Recognition of a peptidylprolyl isomerase by an antibody Fv

The target was a peptidylprolyl isomerase, or possibly one domain of it, from a Pseudobdellovibrionaceae bacterium. Its site spanned helix, strand and loop, and included both ends of the chain.

Target sequence: MNQPFKVFHILVKHEYEAQDVIKKIHEGMSFTQAAIKFSTCSSARDGGALGSYKPGRFVETFDEAVTVMPMDTISPPIRTQFGFHIILKK

Starting Fv: VH: EVQLVESGGGLVQPKGSLKLSCAASGFTFSRSAMNWVRQAPGKGLEWVARIQNKPNNYVTYYADSVKDRFTISRDDSQSMLYLQMNNLKTEDTAMYYCVRSGNNYWGQGTSVTVSS VL: DIQMTQSPASLSASVGETVTITCRASGNIFGDLAWFQQKQGKSPQLLVYNADLLADGVPSRFSGSGSGTQYSLKINSLQPEDFGSYYCQHSADYPYTFGGGTKLEIK

The predicted pose of the binder on its target:
Amino acid sequence: MNQPFKVFHILVKHEYEAQDVIKKIHEGMSFTQAAIKFSTCSSARDGGALGSYKPGRFVETFDEAVTVMPMDTISPPIRTQFGFHIILKK
Amino acid sequence: EVQLVESGGGLVQPKGSLKLSCAASGFTFSRSAMNWVRQAPGKGLEWVARIQNKPNNYVTYYADSVKDRFTISRDDSQSMLYLQMNNLKTEDTAMYYCVRSGNNYWGQGTSVTVSS
Amino acid sequence: DIQMTQSPASLSASVGETVTITCRASGNIFGDLAWFQQKQGKSPQLLVYNADLLADGVPSRFSGSGSGTQYSLKINSLQPEDFGSYYCQHSADYPYTFGGGTKLEIK
Repeated sequence: MNQPFKVFHILVKHEYEAQDVIKKIHEGMSFTQAAIKFSTCSSARDGGALGSYKPGRFVETFDEAVTVMPMDTISPPIRTQFGFHIILKK
Repeated sequence: EVQLVESGGGLVQPKGSLKLSCAASGFTFSRSAMNWVRQAPGKGLEWVARIQNKPNNYVTYYADSVKDRFTISRDDSQSMLYLQMNNLKTEDTAMYYCVRSGNNYWGQGTSVTVSS
Repeated sequence: DIQMTQSPASLSASVGETVTITCRASGNIFGDLAWFQQKQGKSPQLLVYNADLLADGVPSRFSGSGSGTQYSLKINSLQPEDFGSYYCQHSADYPYTFGGGTKLEIK
């Protein structure tokens, strides 16, 4: 909570696509490789990097997920108006 | 306060086996990914293995140098991390550290010597 | 595999000086870089994570920077307790390789 962190994500259109990406990460694909290969967000070219977390930086549902999840693990699919996110905080 | 305490090191002959343990306290062990890192005498640090938490299916990863010989595992109910080391080689001689991902807390290490 | 090339391998400096240690990655690691300090006979301790975030309890004279393949650790106003070995490590892709280390000695 007092410790700063950086936020990474993979954005896909459908939940089943997010589940497929999670499966590949669990099978050994790194998060950054998965972001480059599958994410529809422009951050894909940066390995999914979104920069340092700051309150108010992200839409509410994304922000709620990232603040409660543990470090260095991936989230389940998180729905926003942009699609489905797989989140990593570091 | 976070503590990681390794044990189980010792002197073992080549092709032998040894199981290292790491007792964790001061944090919610079940939410953290965990690693083993080693340091040969007078040498640098080498990452050995990693195990994810339960929501991430306890996925494991290994350095090529130990793949198929070492097995990382965990017991969340006892807050324990393990490293089963089989078919040991002299090159495996090192101090072995238990390391928490995220905040990267390190234990004090346990020494393994593989010598004939 | 992504290899980390750390330089210099050894460094001598006086108390009060500013020193910089560098790590170069063989591929983009996207800022996923940590710095550790290891004093003689002790376990490593985290100094910096995510290239530029200072770990809790680490003096502000330490700072990290870099992006892409080039990263640096800067120690301002060197103190006697800062001598020891320093290592970088990336965690962008498996395996999570370390740099070769930098031994910092006080003149």

Residues were numbered sequentially along each chain. At the start, the heavy chain lay against target His26 and the loop around Asp72, while the light chain met target Gln3 to Lys6, Lys90 and the region around Thr32. All structures and binding effects described here, however plausible, were computed predictions and were never measured. Each trial was built on the best design so far, called the template, and compared with it.

The first trial combined heavy R31S, heavy S32D and light F30N. Heavy Arg31 had hydrogen-bonded to the target's Val68 backbone and rested on Pro70, heavy Ser32 had no steady contact, and light Phe30 had packed against target Thr32, Ile36, Asp46 and Gly47. The variant was superior by the score and became the template. Ser31 still lay on Pro70, Asp32 grazed it, and Asn30 hydrogen-bonded to Thr32, while heavy Asn56 and Tyr61 gained hydrogen bonds to target His26. A small polar group may have suited this partly polar patch better than a phenyl ring, but no substitution could be credited alone.

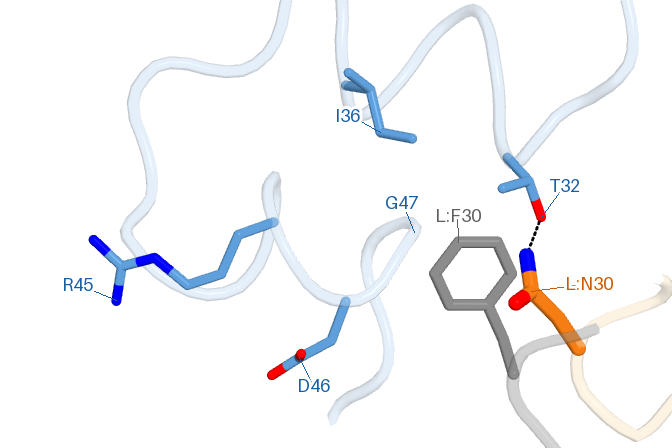
Light F30N near target Thr32, Ile36, Asp46 and Gly47, with the old side chain gray, the new one orange and target residues blue. In every panel, a dashed line is a polar contact in that particular model; the discussion ignores those that don't recur across predictions.

The second trial paired heavy A33I with light L53K. Heavy Ala33 had brushed target Thr73, and light Leu53 had leaned on target Lys6. By the score the variant was far inferior, and no reliable binding mode emerged. Isoleucine may have crowded the Thr73 loop, or the new lysine may have been repelled by Lys6.

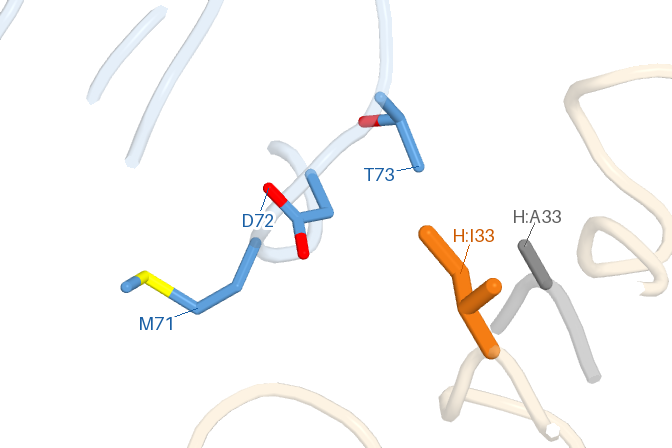
Heavy A33I beside target Met71, Asp72 and Thr73.

In the third trial, heavy G102N accompanied light N50R and S91G. The backbone of heavy Gly102 had hydrogen-bonded to target Asp72. Light Asn50 had touched target Lys6 and Lys90, bonding to the latter's backbone, and light Ser91 had skimmed Lys90. The result was far inferior by the score, with no dependable placement of the Fv. Arginine between two lysines was a likely liability, as was a side chain in place of the glycine.

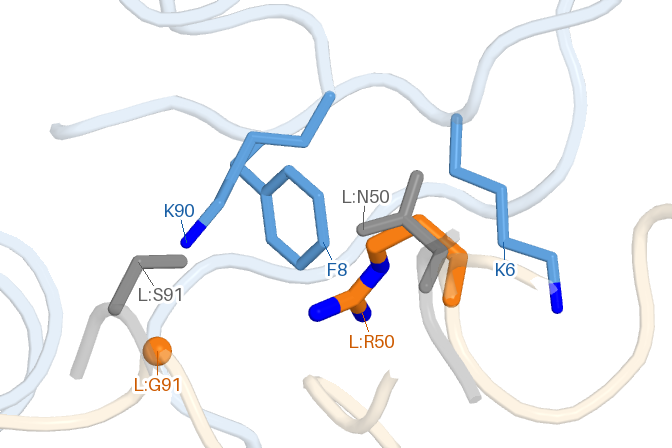
Light N50R and S91G with target Lys6, Phe8 and Lys90.

The fourth trial introduced three histidines: heavy N56H, heavy N57H and light D93H. Heavy Asn56 had hydrogen-bonded to target His26 and the Ile74 backbone, heavy Asn57 had grazed His26, and light Asp93 had bonded to target Ser30. This design was far inferior by the score, and its position on the target was uncertain. An imidazole may have been unable to bridge two partners as the compact amide of Asn56 had.

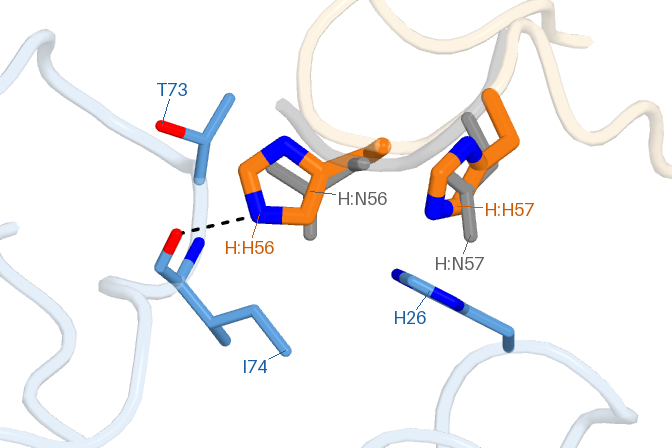
Heavy N56H and N57H near target His26, Thr73 and Ile74.

The fifth trial made light D52S and D93Q. Asp52 had formed a salt bridge with target Lys6, and Asp93 a hydrogen bond with target Ser30. The pair proved inferior by the score. Light Ser52 only brushed Lys6, and Gln93 had faint contact with target Ser30 and Gln33. Losing two polar anchors probably explained the decline.

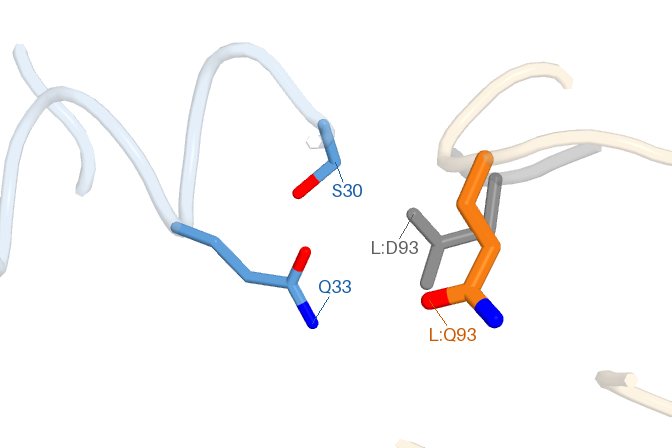
Light D93Q beside target Ser30 and Gln33.

The sixth trial made heavy N53G, G102L and N104T. Asn53 had lightly touched target Pro70 and Thr73, Gly102 had bonded through its backbone to target Asp72, and Asn104 had no steady partner. By the score, the design was far inferior. Gly53 and Thr104 made no steady contact, and Leu102 packed against target Met71 and Asp72 without the hydrogen bond. Heavy Arg50 traded its bond to the Asp72 backbone for a salt bridge, and heavy Asn56 lost target His26. The bulkier loop may have shifted the heavy chain.

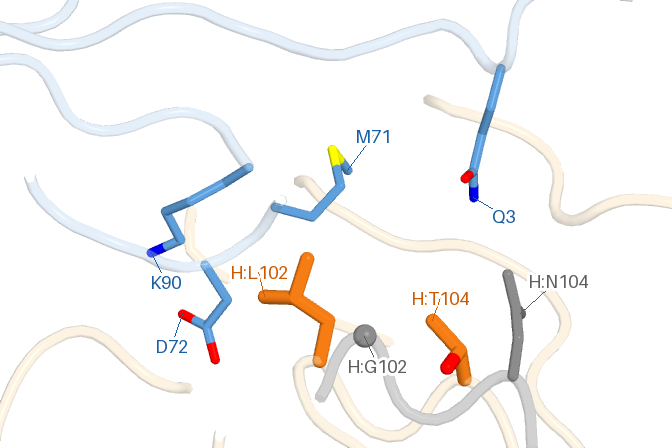
Heavy G102L and N104T with target Gln3, Met71, Asp72 and Lys90.

The seventh trial joined light N50Y and A55F. Asn50 had lain against target Lys6 and Lys90, bonding to the Lys90 backbone, and Ala55 had just reached target Gln3. The design was superior by the score and became the template. Tyr50 gave up the hydrogen bond but packed on both lysines and target Phe8, while Phe55 covered Gln3. Light Tyr49 and Asp56 gained hydrogen bonds to Gln3, although light Asn30 lost its bond to target Thr32. Aromatic rings pack well against the methylene groups of lysine and glutamine, which may explain the joint gain.

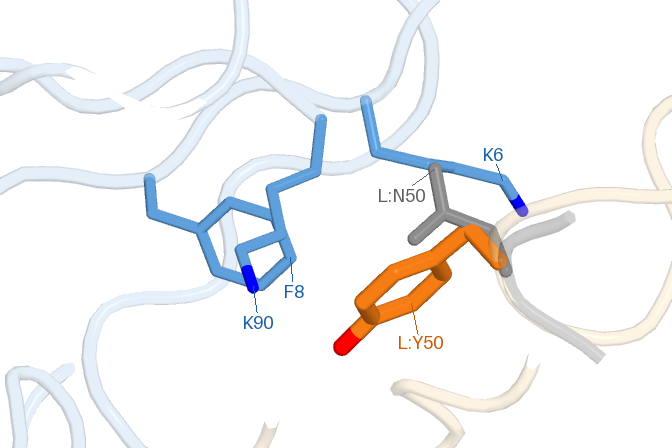
Light N50Y among target Lys6, Phe8 and Lys90.

Light N30S and D52L made up the eighth trial. In the new template, Asn30 only grazed target Thr32, and Asp52 only grazed target Lys6. The variant was far inferior by the score and yielded no trustworthy complex. Such slight contacts did not explain this, though removing a negative charge near Lys6 may have contributed.

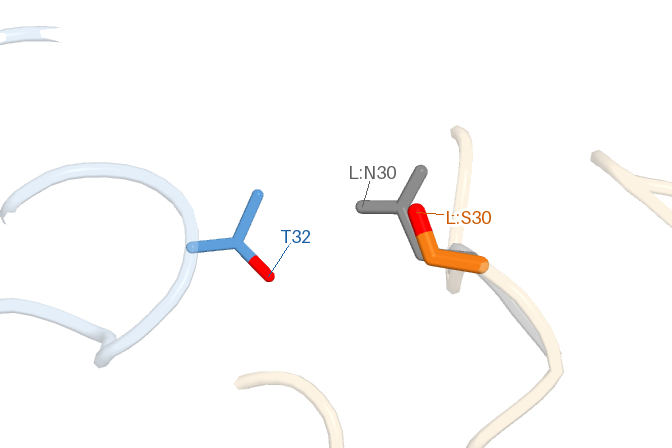
Light N30S near target Thr32, with the variant laid onto the earlier design's pose.

The ninth trial combined heavy S101A with light D52S and L54I. Heavy Ser101, light Asp52 and light Leu54 had made slight contact with target Asp72, Lys6 and Gln3, respectively. The outcome was far inferior by the score. Ala101 brushed target Met71 and Asp72, Ile54 still brushed Gln3, and light Ser52 lost steady contact. Heavy Arg50 gained a salt bridge to Asp72, but heavy Gly102 lost its bond there and light Tyr50 left target Lys90. Small changes seemed to have unsettled more important neighbours.

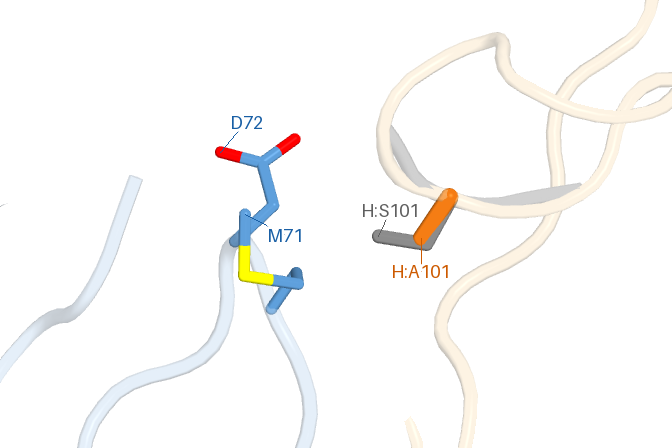
Heavy S101A beside target Met71 and Asp72.

The tenth trial tested heavy S31I and light L53W. Heavy Ser31 had skimmed target Pro70 and Thr73, and light Leu53 had packed on target Pro4 and Lys6. By the score, this pair was inferior. Ile31 merely brushed Pro70, whereas Trp53 spread over target Pro4, Phe5, Lys6 and Ser52. The wider contact brought no net benefit, for reasons the model left unclear.

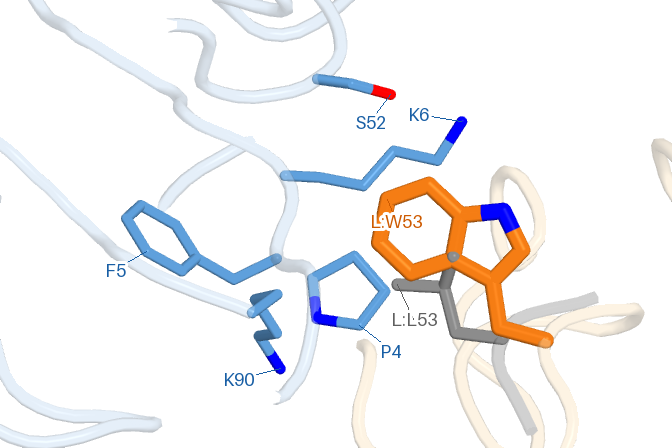
Light L53W with target Pro4, Phe5, Lys6, Ser52 and Lys90.

The eleventh trial made heavy Q52Y, N53Q and S101G. Gln52 had hydrogen-bonded to the target's Asp72 backbone, Asn53 had grazed target Pro70 and Thr73, and Ser101 had grazed Asp72. The design was far inferior by the score, and could not be placed with confidence. Tyrosine may have been too large to preserve the backbone bond.

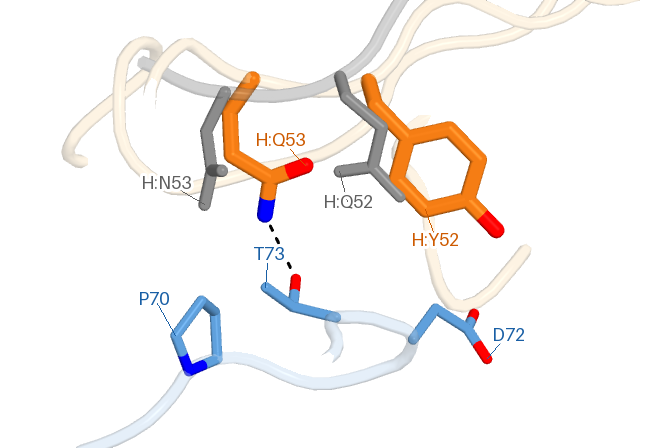
Heavy Q52Y and N53Q near target Pro70, Asp72 and Thr73.

In the twelfth trial, heavy A33L and N53S came with light Y50W. Heavy Ala33 and Asn53 had lightly touched target Thr73, the latter also Pro70, and light Tyr50 had packed on target Lys6, Phe8 and Lys90. This variant was far inferior by the score, with no convincing binding mode. As with isoleucine earlier, heavy position 33 may have lacked room, and tryptophan may also have overfilled the tyrosine's place.

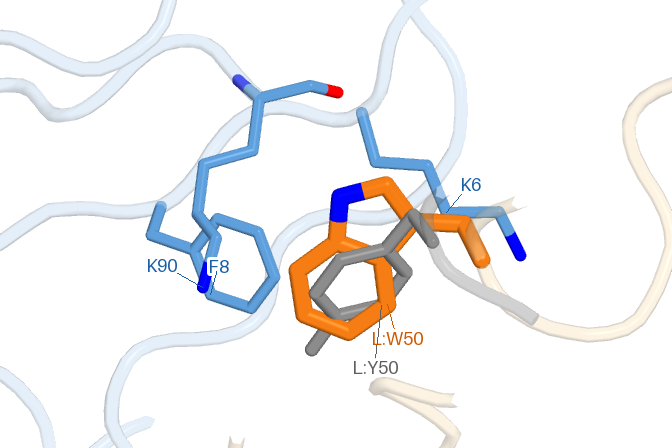
Light Y50W among target Lys6, Phe8 and Lys90.

The thirteenth trial made light D52N, L53A and D93H. Asp52 had brushed target Lys6, Leu53 had rested on target Pro4 and Lys6, and Asp93 had grazed target Ser30 and Gln33. By the score the combination was far inferior. His93 bonded to Ser30 and packed on Gln33, and Asn52 still brushed Lys6, but Ala53 lost steady contact. Heavy Asn56 no longer packed on target His26, and light Asp56 lost its bond to target Gln3. These losses, with the missing charge near Lys6, probably outweighed the histidine's contacts.

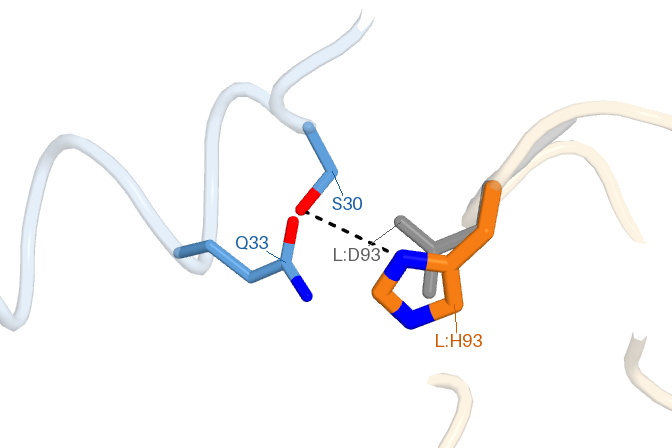
Light D93H beside target Ser30 and Gln33.

The fourteenth trial paired heavy N56E with light L53I. Heavy Asn56 had bridged target His26 and the Ile74 backbone, and light Leu53 had lain on target Pro4 and Lys6. The result was far inferior by the score, and the complex was poorly defined. Glutamate is longer than asparagine and cannot ordinarily donate a hydrogen bond from its side chain, so it may have broken the bridge, although the isoleucine could not be excluded.

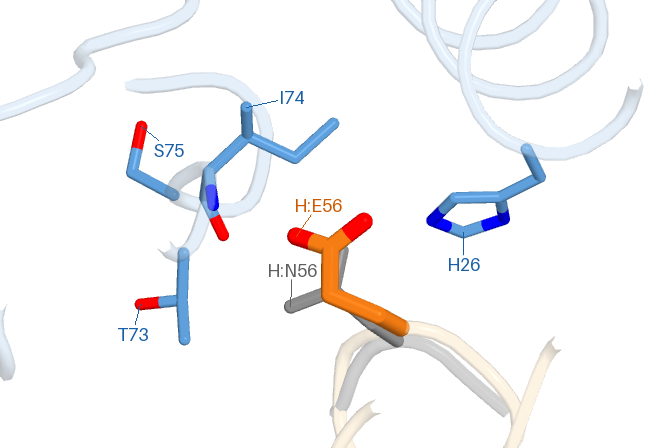
Heavy N56E near target His26, Thr73, Ile74 and Ser75, with the variant laid onto the earlier design's pose.

The fifteenth trial combined heavy S101G and light Y49W. Heavy Ser101 had grazed target Asp72, and light Tyr49 had hydrogen-bonded to target Gln3 and the Pro4 backbone. The variant was far inferior by the score. Gly101 still grazed Asp72, but Trp49 instead met target Met71 and Lys90, bonding to the Lys90 backbone. Heavy Arg50 gained a salt bridge to Asp72 and heavy Asn104 a bond to Gln3, while heavy Gly102 and light Asp56 lost their bonds to those residues. The new interactions apparently could not replace the old network.

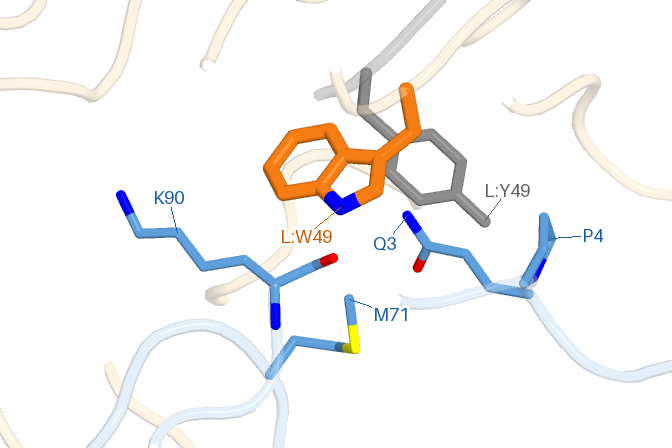
Light Y49W with target Gln3, Pro4, Met71 and Lys90.

The best design overall came from the seventh trial and carried heavy R31S and S32D with light F30N, N50Y and A55F. It was superior to the start by the score, and its interface was predicted with confidence.

Final Fv: VH: EVQLVESGGGLVQPKGSLKLSCAASGFTFSSDAMNWVRQAPGKGLEWVARIQNKPNNYVTYYADSVKDRFTISRDDSQSMLYLQMNNLKTEDTAMYYCVRSGNNYWGQGTSVTVSS VL: DIQMTQSPASLSASVGETVTITCRASGNINGDLAWFQQKQGKSPQLLVYYADLLFDGVPSRFSGSGSGTQYSLKINSLQPEDFGSYYCQHSADYPYTFGGGTKLEIK

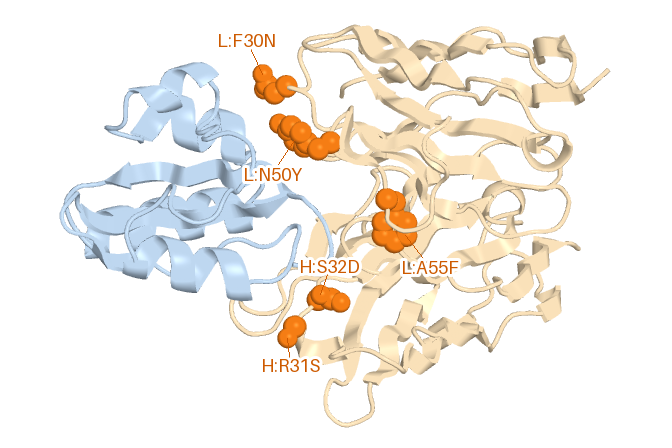
The whole final complex, with the target pale blue, the binder pale orange and side chains that differ from the start as orange spheres.

On the heavy chain, the predictions favored precise hydrogen bonding: Arg50 and Gln52 to the target's Asp72 backbone, the Gly102 backbone to Asp72, and Asn56 to target His26 and Ile74, with Val59 and Tyr61 also against His26. On the light chain, they favored aromatic and aliphatic packing with polar support. Tyr50 covered target Lys6, Phe8 and Lys90, Leu53 covered Pro4 and Lys6, and Tyr49, Phe55 and Asp56 surrounded Gln3. Light Asp32 paired with target Lys90, the light Ser91 backbone bonded to it, and light Asp52 was best left acidic near target Lys6.

The predictions disfavored designs with added bulk at heavy 33 or 102, a replacement for heavy Asn56 or Ser101, positive charge beside the target's lysines, or tryptophan at light 49, 50 or 53. Because substitutions always came in groups, each of these cautions remained an inference.